Editing an antibody Fv against the Toprim domain of ribonuclease M5

The binder covers a patch of helices and loops on the Toprim domain of Mesoplasma florum ribonuclease M5, where exposed hydrophobic side chains lie among charged, mostly acidic ones. Every structure and outcome here is computed, and none rests on a binding measurement.

Target: NEIIIVEGKSDSQKLKKIYGENLITFETNGLGIDDKKLNSIKELSKKNKIIIFTDPDGPGKKIRETIIEFLDVDVFNAFVS

Starting Fv: VH: EVQLVESGGGLVQPGGSLRLSCAASGFPFSGFMRHWVRQAPGKGLEWVGWILPRSQKTDYADSVKGRFTISADTSKNTAYLQMNSLRAEDTAVYYCARDILKFDYWGQGTLVTVSS VL: DIQMTQSPSSLSASVGDRVTITCRASQDIGKYLAWYQQKPGKAPKLLIYSEDTLASGVPSRFSGSGSGTDFTLTISSLQPEDFATYYCQQLFTTYSTFGQGTKVEIK

Computed backbone of the complex, before any changes:
Amino acid sequence: NEIIIVEGKSDSQKLKKIYGENLITFETNGLGIDDKKLNSIKELSKKNKIIIFTDPDGPGKKIRETIIEFLDVDVFNAFVS
Amino acid sequence: EVQLVESGGGLVQPGGSLRLSCAASGFPFSGFMRHWVRQAPGKGLEWVGWILPRSQKTDYADSVKGRFTISADTSKNTAYLQMNSLRAEDTAVYYCARDILKFDYWGQGTLVTVSS
Amino acid sequence: DIQMTQSPSSLSASVGDRVTITCRASQDIGKYLAWYQQKPGKAPKLLIYSEDTLASGVPSRFSGSGSGTDFTLTISSLQPEDFATYYCQQLFTTYSTFGQGTKVEIK
């Protein structure tokens, strides 16, 4: 399965409106990201493909790089230009 | 428990070199950006640079660019600050901190004194 | 580069006082602001992140508020262990910038 990592609830809702309510998302809660959420993403990455979908701003880039550094597997990046 | 421990500080002459270490434990070493922050005696906090330990990407403050190099050895769970061409104004306590959109853990610091 | 300006540089207060420290960013940094407490000879300790969220284990007498460029740290009833230097920090960029610090001293 594929899991889309987003920053928050509004991102999840927007993506589900576009791609369907069955889309599986994981919300980092942006600034509230912590060890627990990163460990959860790592556990999910063992059985799922991970797609990181964040804003192209400074904090979004930082979240994306943090997740990539934390995960020891290939991830797909979805870019919003 | 998350710990960061700096070491390698000491007295060094201007123009000299020194290597600081930041040993990490209690968390996945590679999963968090590491920063070096320094504090001159009686002064405030000054950001020095960061590293992403897995990719080895780095960035530096202008005041240290070209003189300081940050590296990491993931097999030893340790980040390093190589300081070259040291100046008196580099005298400070050097801290390492981990960053997850907040500097939630800091080491105790290690003192570097640059004087003749 | 983003400049962070704290006010005041120092203040004197008594146990039980309400203390307010301000921090101004040279540009809009959203909610990407943290506050730290530092006691002499010790490393800084995270108090507040994301502008107004208390770090784990921080007493509820500490609070943060503000928006965009103007931020405030408040200690509602100062305790003896709160005499320290406080720093604000922007985390809007991958580099980081600290305010110059505010020393809170016993009156």

Numbering is sequential along each chain. Binder residues are marked heavy or light, and unmarked residues are the target's. At the start, heavy CDR2 lies against E65 and E69, heavy CDR3 reaches between K62 and the loop from L31 to D34, and the light chain covers L31 and P59. Each trial edits the parent sequence, meaning the best design so far.

Trial 1 combines heavy G31M and R54I with light Y32N and L91I. Heavy R54 hydrogen-bonds to E69 and pairs with D72, and light Y32 rests on L31 and P59. Heavy G31 grazes T66, E69 and F70, and light L91 grazes K62. This binder is predicted to bind more weakly than the parent sequence. It has no reliable pose, and the loss cannot be assigned to one edit.

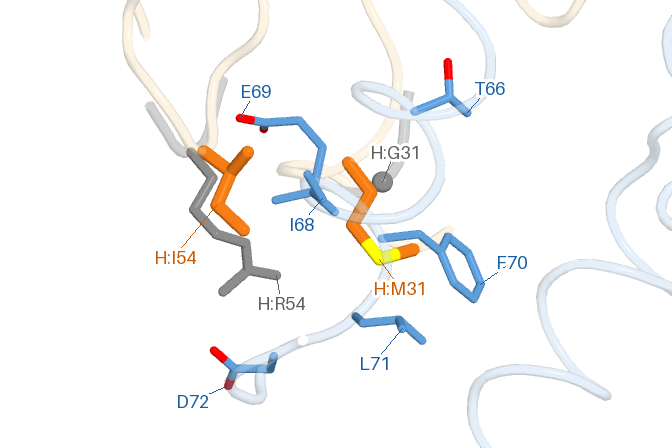
Heavy R54I and G31M are overlaid on the parent pose near E69, F70 and D72, with old side chains gray, new ones orange and target residues blue. Throughout, dashed lines are the polar contacts of just the one model drawn; some don't hold up in repeat predictions, and the text doesn't count them.

Trial 2 makes heavy S55N, where serine hydrogen-bonds to E69, and light Y49L, where a framework tyrosine brushes L31. With these edits, predicted binding gets worse. The pose is uncertain, though asparagine may place its polar group poorly for E69.

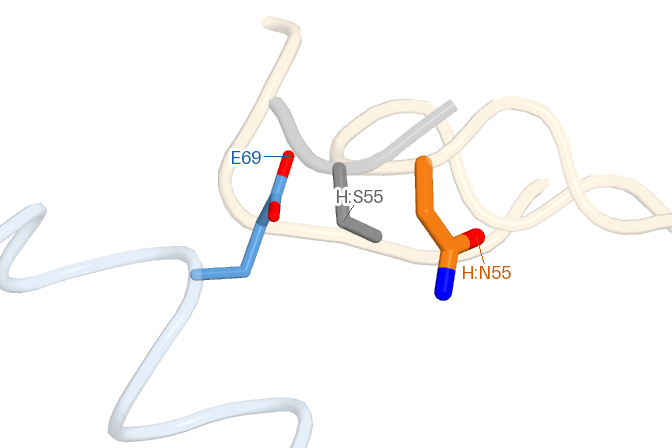
Heavy S55N is shown beside E69.

Trial 3 makes heavy D99L and I100R in CDR3. The aspartate forms a salt bridge with K62, and the isoleucine lies against I33, D34 and L38. In the prediction, this variant performs worse than the parent sequence. No dependable pose emerges, but removing a charge pair and putting arginine among hydrophobic residues could both be costly.

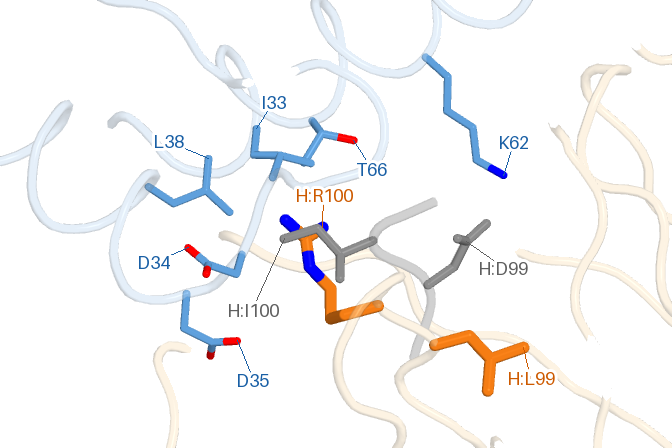
Heavy D99L and I100R are overlaid on the parent pose near I33, L38 and K62.

Trial 4 makes heavy S30A and F32Q in CDR1. The serine skims E69, while the phenylalanine sits against D35, L38 and F70. This binder is expected to bind about as strongly as the parent sequence, which stays in place. The glutamine hydrogen-bonds to D35, perhaps offsetting the packing lost here and at heavy I100.

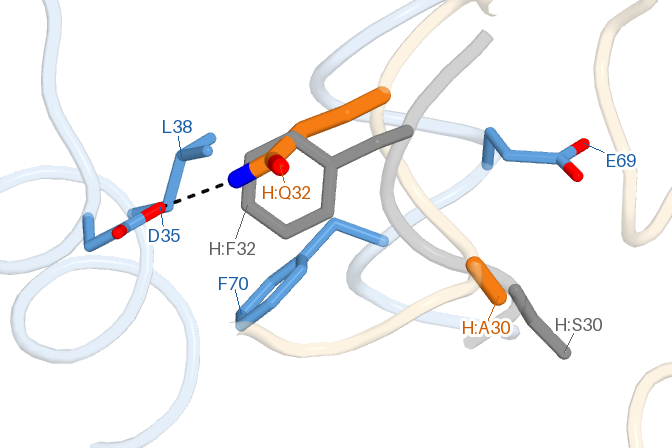
Heavy S30A and F32Q appear with D35, L38, E69 and F70.

Trial 5 pairs heavy I100L, at the contact with I33, D34 and L38, with heavy D104K, which replaces an acid lying close to the like-charged D35. Predicted binding stays about where it was, and neither edit is kept. The leucine meets I33, K62, I63 and T66, and the lysine finds no lasting partner. Relieving the repulsion brings no evident gain in this combination.

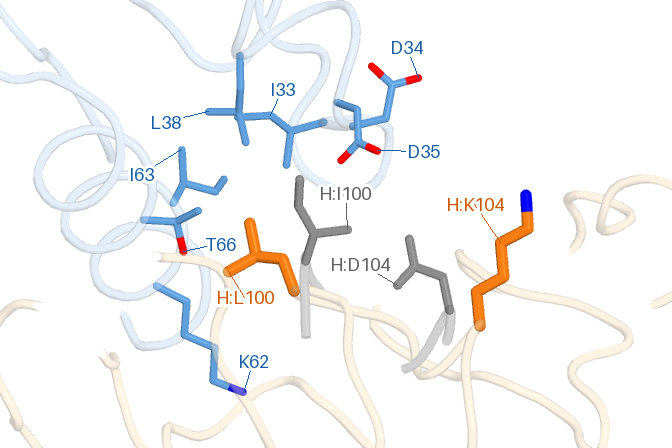
Heavy I100L and D104K appear with I33, D35, K62, I63 and T66.

Trial 6 makes heavy R54K alone. The CDR2 arginine hydrogen-bonds to E69 and forms a salt bridge with D72. The variant is predicted to perform better than the parent sequence and replaces it. Lysine keeps the bond from its own backbone to E69, packs against that residue and hydrogen-bonds to the backbone of L71. The D72 bridge goes, so the gain may reflect a slimmer side chain fitting the helix end better.

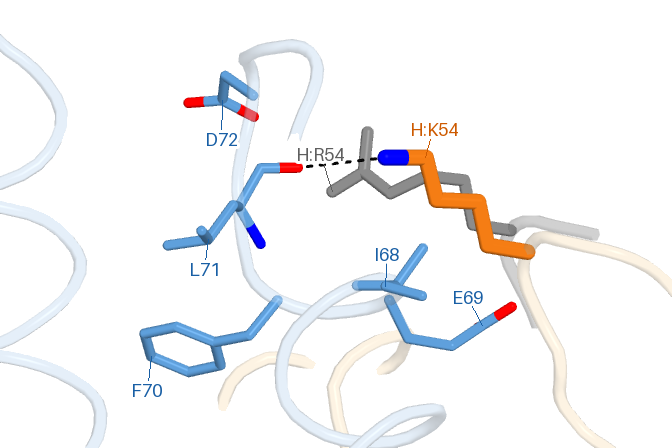
Heavy R54K is shown with E69, L71 and D72.

Trial 7 combines heavy I100L with light S50F in CDR2. The isoleucine contacts I33, D34 and L38, and the serine touches L31. This binder is computed to bind about as well as the parent sequence and is set aside. Leucine keeps those contacts and adds T66, while phenylalanine meets G30. L31 loses contact with light positions 32 and 50 and heavy L101, so gains and losses may cancel.

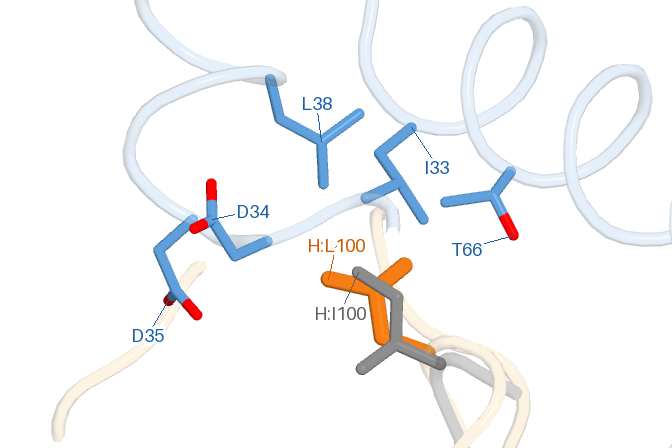
Heavy I100L appears among I33, D34, L38 and T66.

Trial 8 makes heavy S55G, removing the hydroxyl that bonds to E69, and light F92W, enlarging the CDR3 ring that lies on P59. Here modelled binding gets worse. Without a trustworthy pose, the missing hydrogen bond and the bulkier ring are both plausible causes.

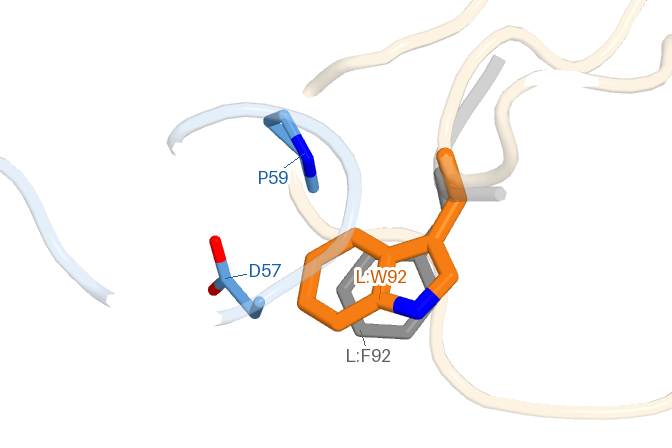
Light F92W is shown beside D57 and P59.

Trial 9 joins the same light F92W, over P59, to heavy D99P, at the salt bridge with K62. The variant is predicted to perform far worse than the parent sequence. Its placement is unresolved, but proline removes the charge and may also distort heavy CDR3.

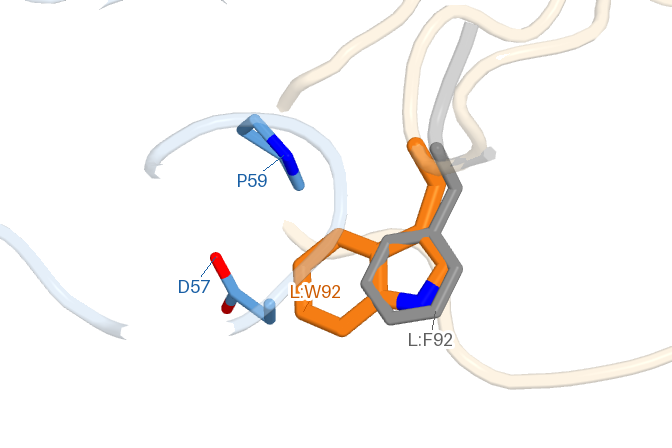
Light F92W is drawn for this variant with D57 and P59.

Trial 10 makes heavy P28L and L52D. The CDR1 proline touches F70, and the CDR2 leucine lies across E65 and E69. This binder is predicted to bind far more weakly than the parent sequence. It settles into no convincing pose. An acid placed between two glutamates is the likelier culprit, though neither edit is tested alone.

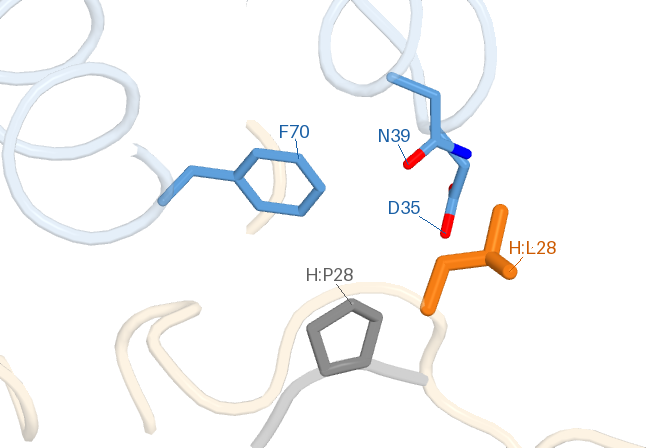
Heavy P28L is overlaid on the parent pose near D35, N39 and F70.

Trial 11 makes heavy P28M, again at the F70 contact, and heavy K54H, where lysine bonds to E69 and the L71 backbone. For this pair, computed binding gets worse. The geometry is uncertain, but histidine may lack the reach for L71, and losing proline may loosen CDR1.

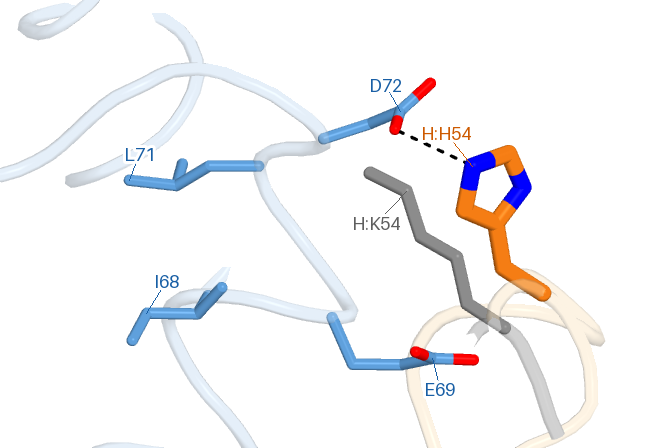
Heavy K54H appears with I68, E69, L71 and D72.

Trial 12 makes heavy M33R in CDR1 and heavy D99E. Both old residues lie against K62, the aspartate through a salt bridge. In the prediction, this variant outperforms the parent sequence, and both edits are carried forward. Arginine forms a salt bridge with E65, glutamate keeps the one with K62, and the backbone of light L91 gains a hydrogen bond to K62. Pairing both charges on this helix probably helps, though the edits cannot be credited separately.

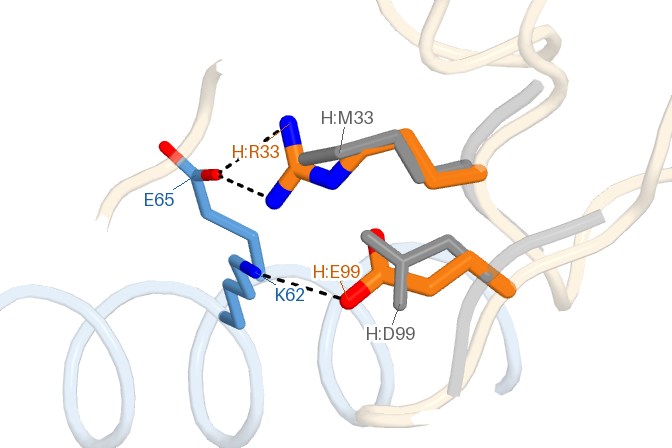
Heavy M33R and D99E are shown with K62 and E65.

Trial 13 makes heavy L101G and light F92Y. The CDR3 leucine contacts L31, P59, K62 and I63, and the phenylalanine covers P59. Predicted binding gets better, and both edits join the parent sequence. Glycine only brushes L31 and I33, while tyrosine stays on P59. Heavy K102 gains a hydrogen bond to the L31 backbone, and nearby packing shifts. Glycine may let the loop settle more favorably, although the tyrosine could also contribute.

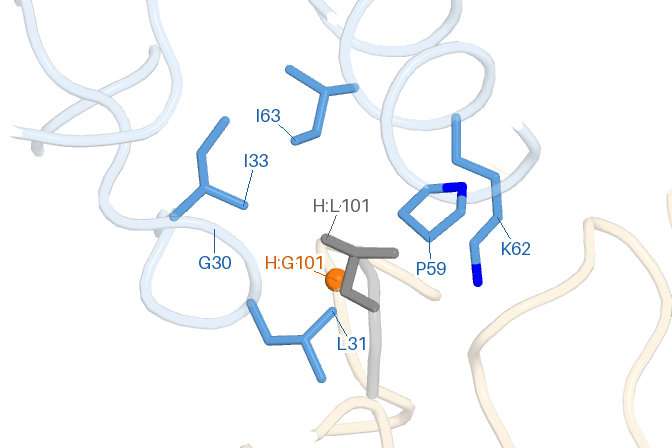
Heavy L101G appears among L31, I33, P59, K62 and I63.

Trial 14 makes heavy L52S and K102G. The leucine rests on E65 and E69, and the lysine hydrogen-bonds to the backbone of L31 and I33. The variant is modelled as performing far worse than the parent sequence. Serine scarcely reaches E69 and glycine holds no steady contact, so the likely cause is a weakened grip on both helix and loop.

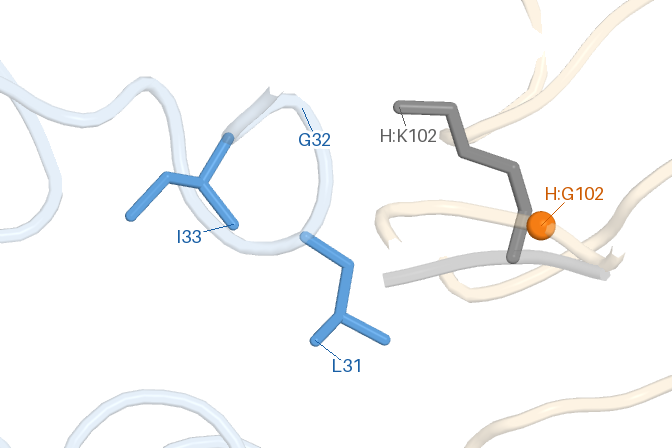
Heavy K102G is shown beside L31, G32 and I33.

Trial 15 makes heavy G31A alone, where glycine lightly touches T66, E69 and F70. This binder is predicted to bind far more weakly than the parent sequence. Alanine packs against F70, but heavy F32 loses F70 and light L91 loses L31. There may be too little room for a side chain, or the backbone may need glycine, and either would fit heavy G31M in trial 1.

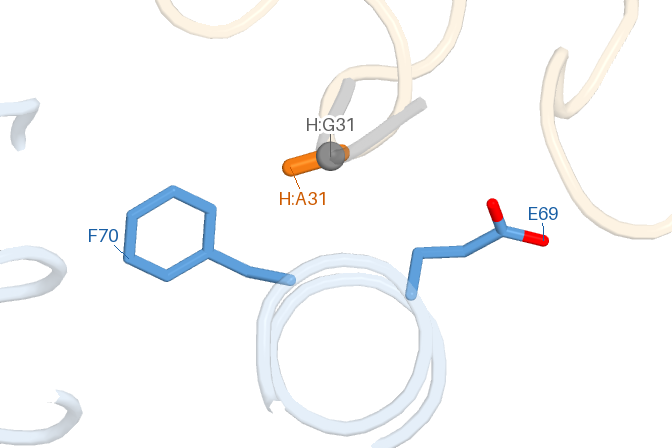
Heavy G31A appears with E69 and F70.

Trial 16 combines heavy F29V and S55Q with light Y95R and S96A. Of the old residues, only heavy S55 steadily contacts the target, by hydrogen bonds to E69. Predicted binding improves, and all four edits are kept. Glutamine retains the E69 bonds, reaches the E65 backbone and lies against I68, while the other three still make no steady contact. Heavy G31 and K54 gain hydrogen bonds to E69, and heavy K54 pairs with D72, although heavy P28 and F32 lose some packing. Glutamine's longer reach could explain the contrast with asparagine and glycine, but none of them is tested alone.

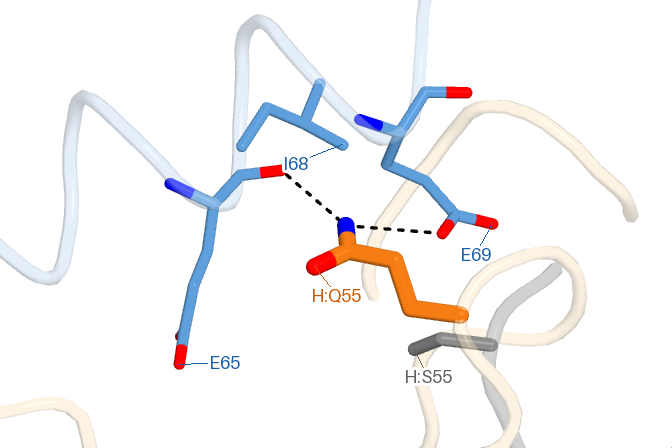
Heavy S55Q is shown with E65, I68 and E69.

This design is the best overall, and is predicted to bind far better than the start, with a confidently modelled interface. It carries heavy F29V, M33R, R54K, S55Q, D99E and L101G, and light F92Y, Y95R and S96A.

Final Fv: VH: EVQLVESGGGLVQPGGSLRLSCAASGFPVSGFRRHWVRQAPGKGLEWVGWILPKQQKTDYADSVKGRFTISADTSKNTAYLQMNSLRAEDTAVYYCAREIGKFDYWGQGTLVTVSS VL: DIQMTQSPSSLSASVGDRVTITCRASQDIGKYLAWYQQKPGKAPKLLIYSEDTLASGVPSRFSGSGSGTDFTLTISSLQPEDFATYYCQQLYTTRATFGQGTKVEIK

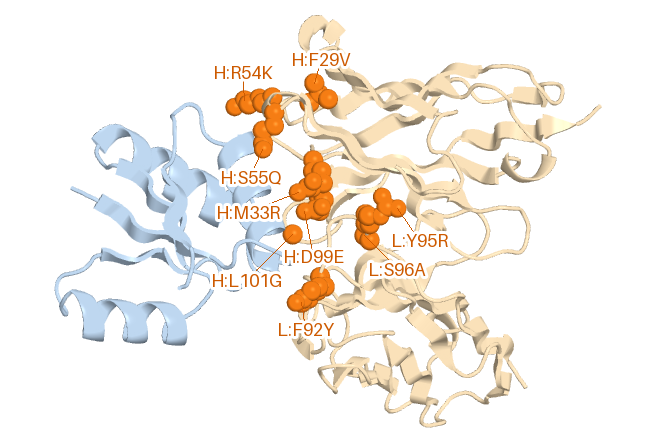
The final complex shows the target in pale blue, the binder in pale orange and the changed side chains as orange spheres.

The predictions favor a binder that surrounds the acidic stretch from E65 to D72 with positive charges and hydrogen-bond donors: heavy R33 and K57 at E65, heavy Q55 at E69 and heavy K54 at the helix end, with heavy L52 supplying hydrophobic packing. Across the patch, they favor heavy R98 paired with D35, an aliphatic residue at heavy 100, and heavy K102 bonding to the loop backbone beside a glycine at heavy 101. Aromatic rings at light 32 and 92 cover L31 and P59. An acid at heavy 99 also appears preferred, although its bridge to K62 is not among the final contacts.

The clearest preferences, each from a single edit, are lysine over arginine at heavy 54 and glycine over alanine at heavy 31. Less certainly, because the edits come in combinations, the predictions argue against small polar or acidic residues at heavy 52, leucine or proline at heavy 99, arginine at heavy 100, glycine at heavy 102 and tryptophan at light 92.